Interviewer: The target is the SbsA Ig-like domain-containing protein from Thermanaerothrix.

Target sequence: MLRYHPLQPDPDALPPSQVRFKSVKVEPWPEGRKVRVLMDITPFQQPPNIEVTITDLEGHEITSAHIIENVDYRLVITLHLRKIVPQTQYRLIVRMIYPDVGAVDEQSLIFELLPPPEA

Starting minibinder: QYVRIVIPGDDEDYDYEEEEEQEREILEMLEENRDNFRYQFIFESNESEEFFKSLYKLALKSPKISPEAKERVRRVYNKFIELIRRRRRRRQ

Modelled complex:
């Protein structure tokens, strides 16, 4: 199953406290203003909220996205880096959140943007 | 079946006509999916709050949107607002 079905439970679905990111990847866009974030998630009994944040290495937020009641076990989103500063490295932070429990998983990684083509 | 709805964030190339068209398209999707009100909402950046607030008000007033779909939109809006508040507290 690639998706949550409320009336057809996945027998491998985990309770909120056990849901995790199985893998997280970042693919920079060639033009340098977008990144694609790919997330594989364990099957879940309840849809989590997912928080995706990109910061500089000092922790200042560049952009974010929020997926409310995510239903995909393989989630891909595109983030726009609208406040680009002269930096080459950024931090991606992804959080798996259930409001009554809080963040049940968090992963981070450092990535680099492709340099823009010079005219 | 789930329908993916992307709530746009603010950007430097803002276009009021494009935003109105996006809002109209989302409302039509909510009206057409009377039997299936399972939507996945993706909110780009903190500025998405303004767009979703406008959409939320229009959706609640629409007679073509089912009570179940309205309740789903209300739940998602409340969860989005709570997430934004938690993020602001953590950053302080």
């Amino acid at each position: 199953m690639l998706r949550y079905h409320p009336l057809q439970p996945d027998p491998d679905a985990l309770p909120p406290s056990q849901v995790r990111f199985k893998s997280v990847k970042v693919e920079p866009w060639p033009e340098g203003r977008k990144v694609r974030v790919l997330m594989d998630i364990t099957p879940f009994q309840q849809p989590p909220n997912i928080e995706v944040t990109i910061t500089d290495l000092e922790g200042h937020e560049i952009t974010s996205a929020h997926i409310i009641e995510n239903v995909d076990y393989r989630l891909v989103i595109t983030l726009h880096l609208r406040k680009i500063v002269p930096q080459t490295q950024y931090r991606l932070i992804v959080r798996m959140i259930y409001p009554d429990v809080g963040a049940v998983d968090e992963q981070s990684l450092i990535f680099e943007l492709l340099p823009p083509p010079e005219a | 079946q789930y329908v993916r709805i992307v709530i746009p964030g603010d950007d430097e190339d803002y276009d009021y006509e494009e935003e109105e068209e996006q809002e109209r398209e989302i409302l039509e999707m909510l009206e057409e999916n009377r039997d299936n009100f399972r939507y996945q909402f993706i909110f780009e950046s903190n500025e998405s709050e303004e767009f979703f607030k406008s959409l939320y008000k229009l959706a609640l007033k629409s007679p073509k949107i089912s009570p179940e779909a309205k309740e789903r939109v209300r739940r998602v809006y409340n969860k989005f607002i709570e997430l934004i508040r938690r993020r602001r507290r953590r950053r302080q």

Designer: Every structure and effect described here is computed by modelling the interface, not measured.

Interviewer: The first step is R86H, in the binder's third helix, where the arginine rests on target P99 and hydrogen-bonds to its backbone. Is that predicted to improve or worsen binding?

Designer: Neither; it looks neutral, so R86 stays. The histidine makes no steady contact, and hydrogen bonding from binder Y14 to target R82 appears while binder R75 loses its salt bridge to target E69. The P99 contact seems dispensable.

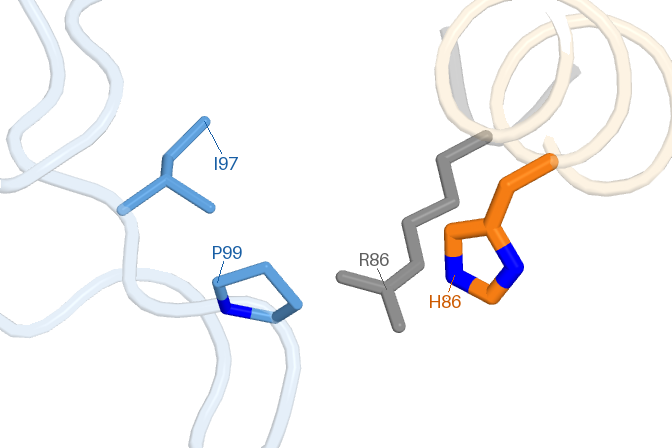
R86H near target I97 and P99, with the old side chain gray, the new one orange and target residues blue. Only one of the repeated predictions is pictured each time, with dashes for its possible hydrogen bonds; the discussion ignores those that don't recur across predictions.

Interviewer: Next is R4Q+Q40M. R4, in the binder's first strand, forms a salt bridge with target D72. Q40, in the second, touches target I67 and hydrogen-bonds to N70. Does the pair give better predicted affinity?

Designer: Yes, and both swaps carry forward. Q4 hydrogen-bonds to the backbone of target V76, while M40 lies against target D72 and L75. Methionine plausibly suits the greasy L75, but either swap could be responsible.

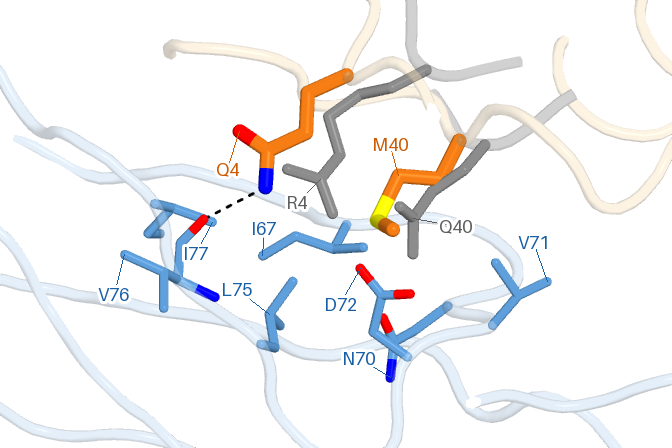
R4Q+Q40M with target I67, N70, D72, L75 and V76.

Interviewer: What's the likely effect of K79T? This third-helix lysine touches target I68 and E69, forming a salt bridge with the latter.

Designer: Likely a gain in binding, and it joins the best design so far. Threonine gives up E69 but keeps I68. A compact side chain may fit better here, and the salt bridge appears expendable.

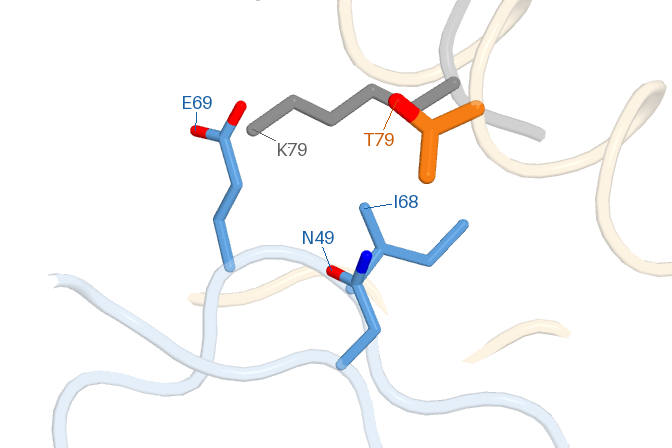
K79T with target N49, I68 and E69.

Interviewer: In Y2H+I42G, the binder's loop residue Y2 sits against target V71 and D72, and its second-strand I42 against target I67. Does the modelled hold weaken?

Designer: Yes, greatly, so both are dropped. The model cannot place this binder with confidence. Glycine removes the side chain covering I67 and tends to destabilize strands, which may explain it, though Y2H isn't tested separately.

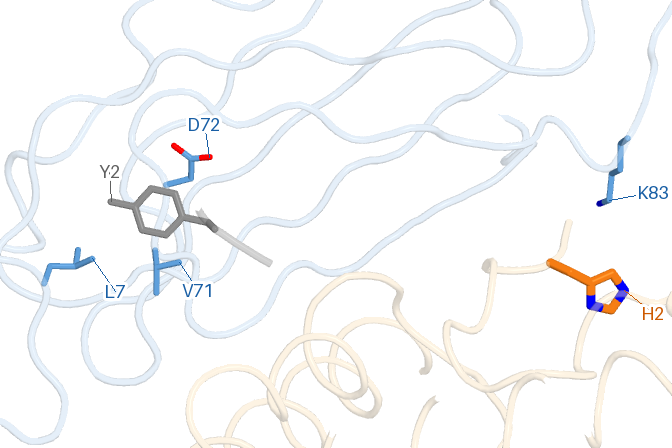
Y2H, laid onto the earlier pose, with target L7, V71, D72 and K83.

Interviewer: Y2N+F80I changes that tyrosine again, along with third-helix F80, which contacts target H66 and I68. Is predicted binding better or worse?

Designer: Far worse, and neither is kept. N2 hydrogen-bonds to target R3 and D72. I80 reaches only I68, binder F43 shifts from I68 to H66, and binder R87 loses target E51. Removing the large ring may unsettle this cluster, but the two swaps can't be separated.

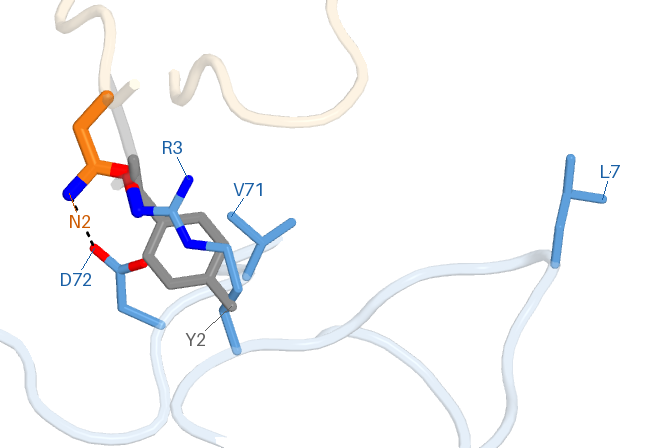
Y2N with target R3, L7, V71 and D72.

Interviewer: Now F43Y+L83V. F43, in the second strand, pairs its backbone with target H66 and lays its ring on I68. L83, in the third helix, touches target I68 and I97. Does predicted affinity beat the best design so far?

Designer: No, it is far poorer, with no reliable bound arrangement, and we discard the pair. Both swaps alter the nonpolar cover over I68, one adding a hydroxyl and the other shortening a side chain. Either might do the damage.

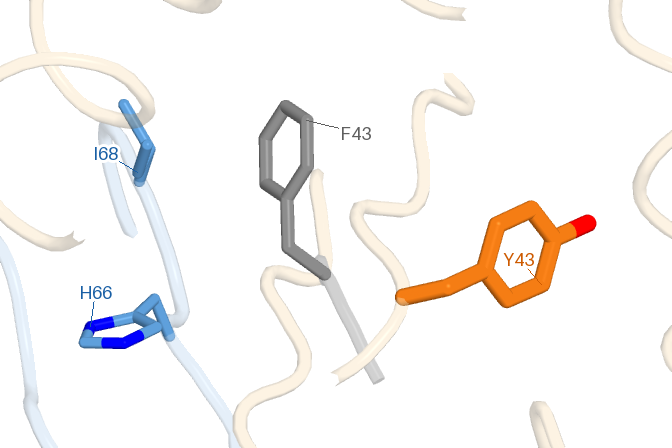
F43Y, laid onto the earlier pose, with target H66 and I68.

Interviewer: What is E44S+R87N likely to do? Binder loop residue E44 only grazes target T63, S64, A65 and R82. Third-helix R87 lies against target E51 and forms salt bridges with E51 and E61.

Designer: Likely a large loss in binding, so neither stays. S44 remains marginal, and N87 has no steady contact. A short, neutral side chain probably cannot serve that acidic patch, though E44S may contribute.

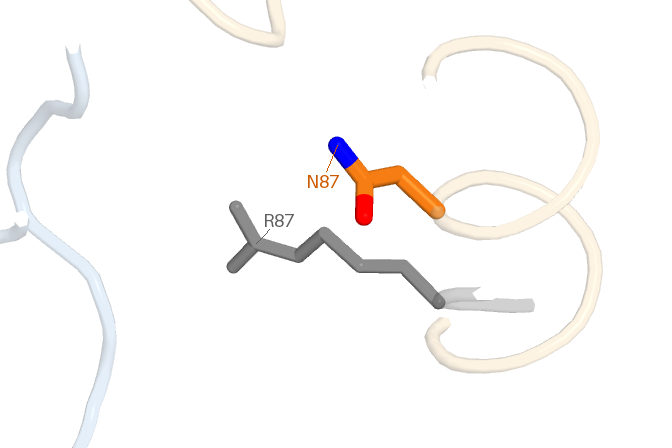
R87N, with the old binder laid onto the new pose and no target residue close enough to draw.

Interviewer: Take F43Y alone, changing just the ring that sits on target I68. Does that reduce the predicted hold?

Designer: Yes, sharply, and F43 stays. Again no dependable pose emerges. The added hydroxyl is enough, perhaps because it lacks room or a hydrogen-bond partner in a nonpolar spot. This swap could account for the earlier loss with F43Y+L83V, leaving the effect of L83V unknown.

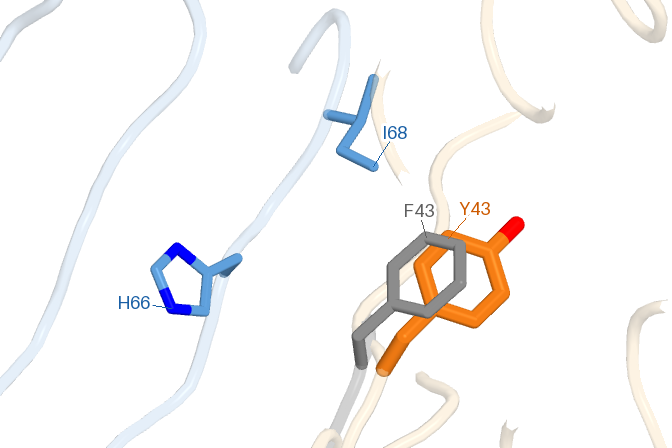
F43Y with target H66 and I68.

Interviewer: Y2F+L83Q changes the tyrosine beside target V71 and D72 and the leucine on target I68 and I97. Does modelled binding improve or worsen?

Designer: It looks neutral, so the best design so far stands. F2 contacts target R3 and V71, while Q83 rests against target H66 and hydrogen-bonds to it. Position 83 seems to accept a polar side chain that finds a partner, unless the swaps offset each other.

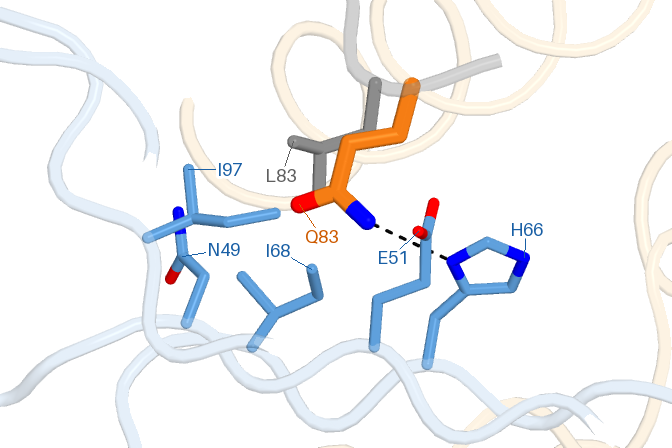
L83Q with target N49, E51, H66, I68 and I97.

Interviewer: R87K replaces the arginine that bridges to target E51 and E61. Does it give better predicted affinity?

Designer: Yes, and it is adopted. Lysine keeps the E61 salt bridge and hydrogen-bonds to target S64, while binder D11 gains a salt bridge to target R82. The positive charge survives, and its smaller tip may fit between E61 and S64 more easily.

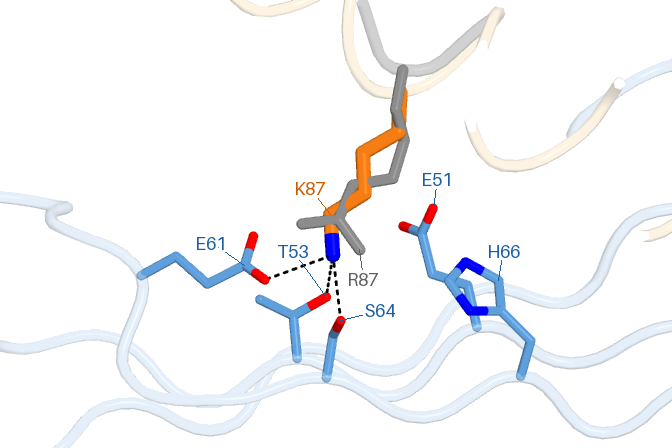
R87K with target E51, T53, E61, S64 and H66.

Interviewer: What's the likely effect of F37T+F80I? F37, in a binder loop, lies on target Y4, H5 and P6, and F80 on target H66 and I68.

Designer: Likely a large loss, so both phenylalanines stay. T37 merely brushes target L7 and V71. I80 again misses H66, and binder F43 and L83 both lose I68. F80I has now appeared in two large losses with the same shift of F43, which casts suspicion on it without isolating it.

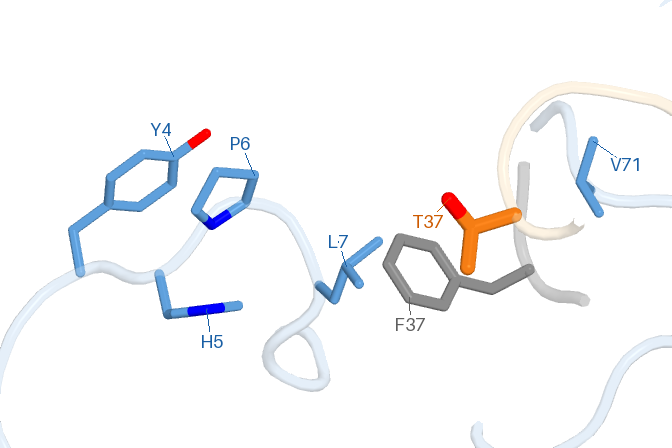
F37T with target Y4, H5, P6, L7 and V71.

Interviewer: T79Y replaces the threonine touching target I68. Does the predicted hold suffer?

Designer: Yes, badly, and T79 remains. Tyrosine contacts target H66 and I68 and hydrogen-bonds to H66, but binder F80 loses I68 and binder Q4 loses its bond to the target backbone. The bulky ring probably crowds its neighbours. With threonine also beating lysine, this position appears to prefer something small.

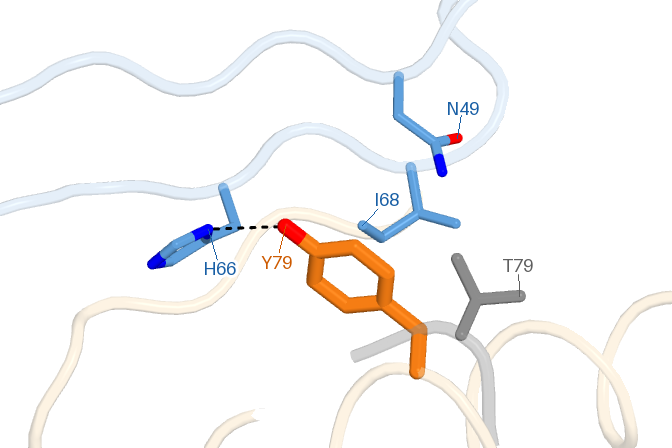
T79Y with target N49, H66 and I68.

Interviewer: N46, in the binder's second helix, hydrogen-bonds to target E61 and S64. Is N46P predicted to help or hurt binding?

Designer: It hurts a great deal and is dropped. No convincing bound pose is found. Proline cannot donate hydrogen bonds and restricts the backbone, so lost bonds, a distorted local shape or both could be responsible.

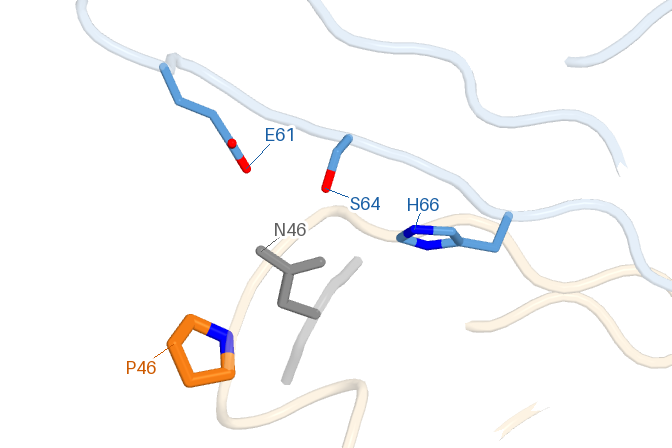
N46P, laid onto the earlier pose, with target E61, S64 and H66.

Interviewer: Q22I+N78R alters the binder's first and third helices, at residues with no steady target contact. Is predicted affinity better than in the best design so far?

Designer: Yes, and both carry forward. Neither new residue makes steady contact either, so the contacts don't explain the gain. An effect on the binder's own fold is possible, but that is a guess.

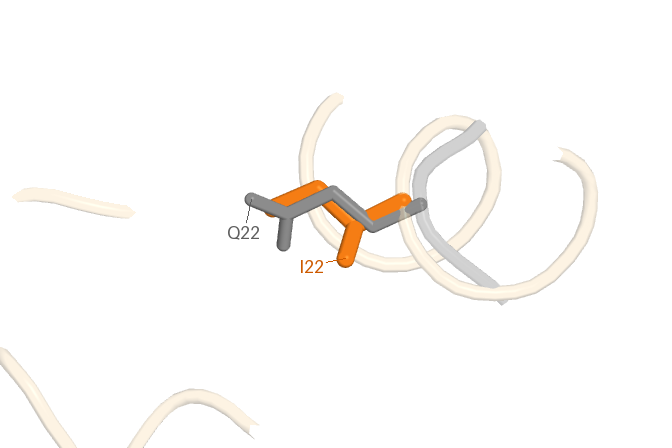
Q22I, with no target residue close enough to draw.

Interviewer: What should we expect from F43N+E47Y? F43 pairs with target H66 and covers I68, and second-helix E47 forms a salt bridge with target R82.

Designer: Likely a large loss in binding, with no trustworthy pose, so neither is kept. Asparagine removes the nonpolar ring and is a poor strand former, consistent with position 43 being demanding. Losing the salt bridge may also matter.

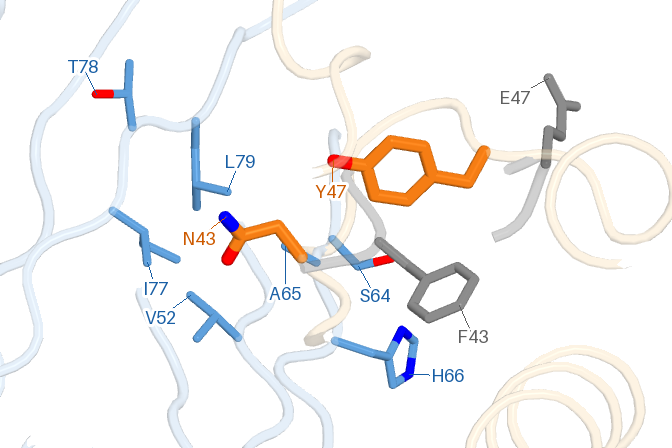
F43N+E47Y, laid onto the earlier pose, with target S64, A65, H66, I77, T78 and L79.

Interviewer: Consider F37V+K87R. F37 lies on target Y4, H5 and P6. K87 now touches target E51, hydrogen-bonds to T53 and S64, and forms a salt bridge with E61. Does the modelled hold loosen?

Designer: Yes, greatly, and we drop both. V37 has no steady contact, and binder Y2, Q4 and M40 each lose an interaction. R87 bridges to target E51 and E61 and keeps S64, but not T53. Arginine already trailed lysine, and losing the ring at 37 may loosen the other end of the interface, so both could contribute.

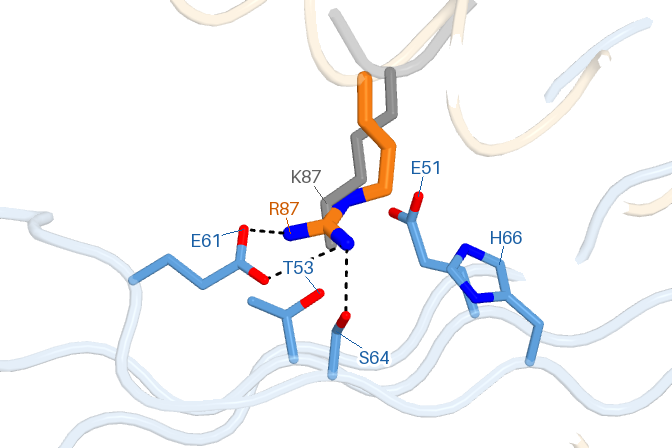
K87R with target E51, T53, E61, S64 and H66.

Interviewer: In Y2R+E12D+L83M, Y2 touches target R3 and V71 and hydrogen-bonds to the Y4 backbone. Binder loop residue E12 has no steady contact, and L83 touches target N49, H66, I68 and I97. Does predicted binding improve or worsen?

Designer: It improves, and all three are kept. R2 makes no steady contact, though binder V3 now meets target R3, and D12 just skims target R82. M83 lies against target N49, E51 and H66. Flexible methionine may suit this partly polar surface, but no swap can take the credit alone.

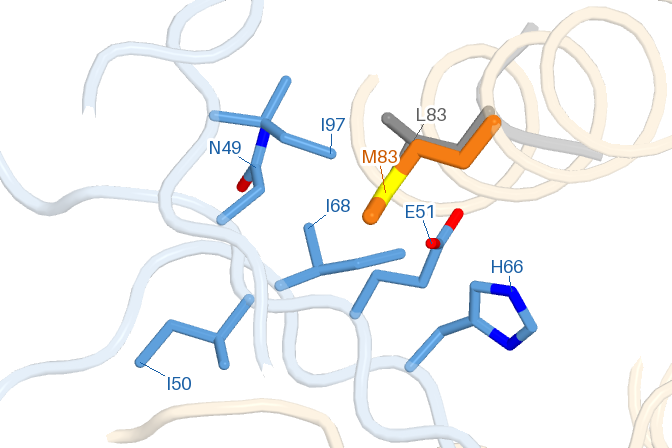
L83M with target N49, I50, E51, H66, I68 and I97.

Interviewer: Which design is best overall?

Designer: That last one, carrying Y2R+R4Q+E12D+Q22I+Q40M+N78R+K79T+L83M+R87K. It is predicted to bind far better than the start, with a confidently modelled interface.

Final sequence: QRVQIVIPGDDDDYDYEEEEEIEREILEMLEENRDNFRYMFIFESNESEEFFKSLYKLALKSPKISPEAKERVRRVYRTFIEMIRRKRRRRQ

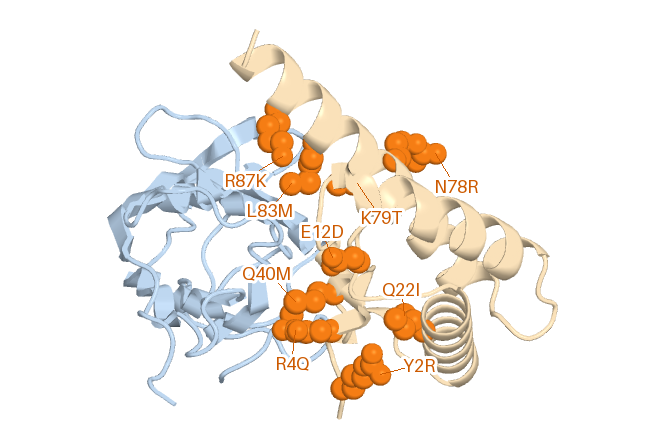
The final complex, with the target pale blue, the binder pale orange and side chains that differ from the start as orange spheres.

Interviewer: What does this target want from a binder?

Designer: The predictions favor extending the target's sheet, with the backbones of binder F41 and F43 paired to target I68 and H66. Nonpolar side chains surround that pairing: binder M40 and I42 on target I67, and binder F43, V76, T79 and F80 on target I68. The clearest preferences are phenylalanine over tyrosine at binder position 43 and a small residue at 79.

Beside that core, they favor lysine at binder position 87 and asparagine at 46, both engaging target E61 and S64. The rings of binder F37, on target P6, and F80 look worth keeping, though they only changed alongside other swaps. Binder positions 2, 83 and 86 seem more forgiving.

They argue against a hydroxyl on ring 43, bulk at 79 and proline at 46, and less certainly against glycine at 42 or a short, neutral residue at 87. An added hydrogen bond does not appear to make up for disturbed packing around target I68.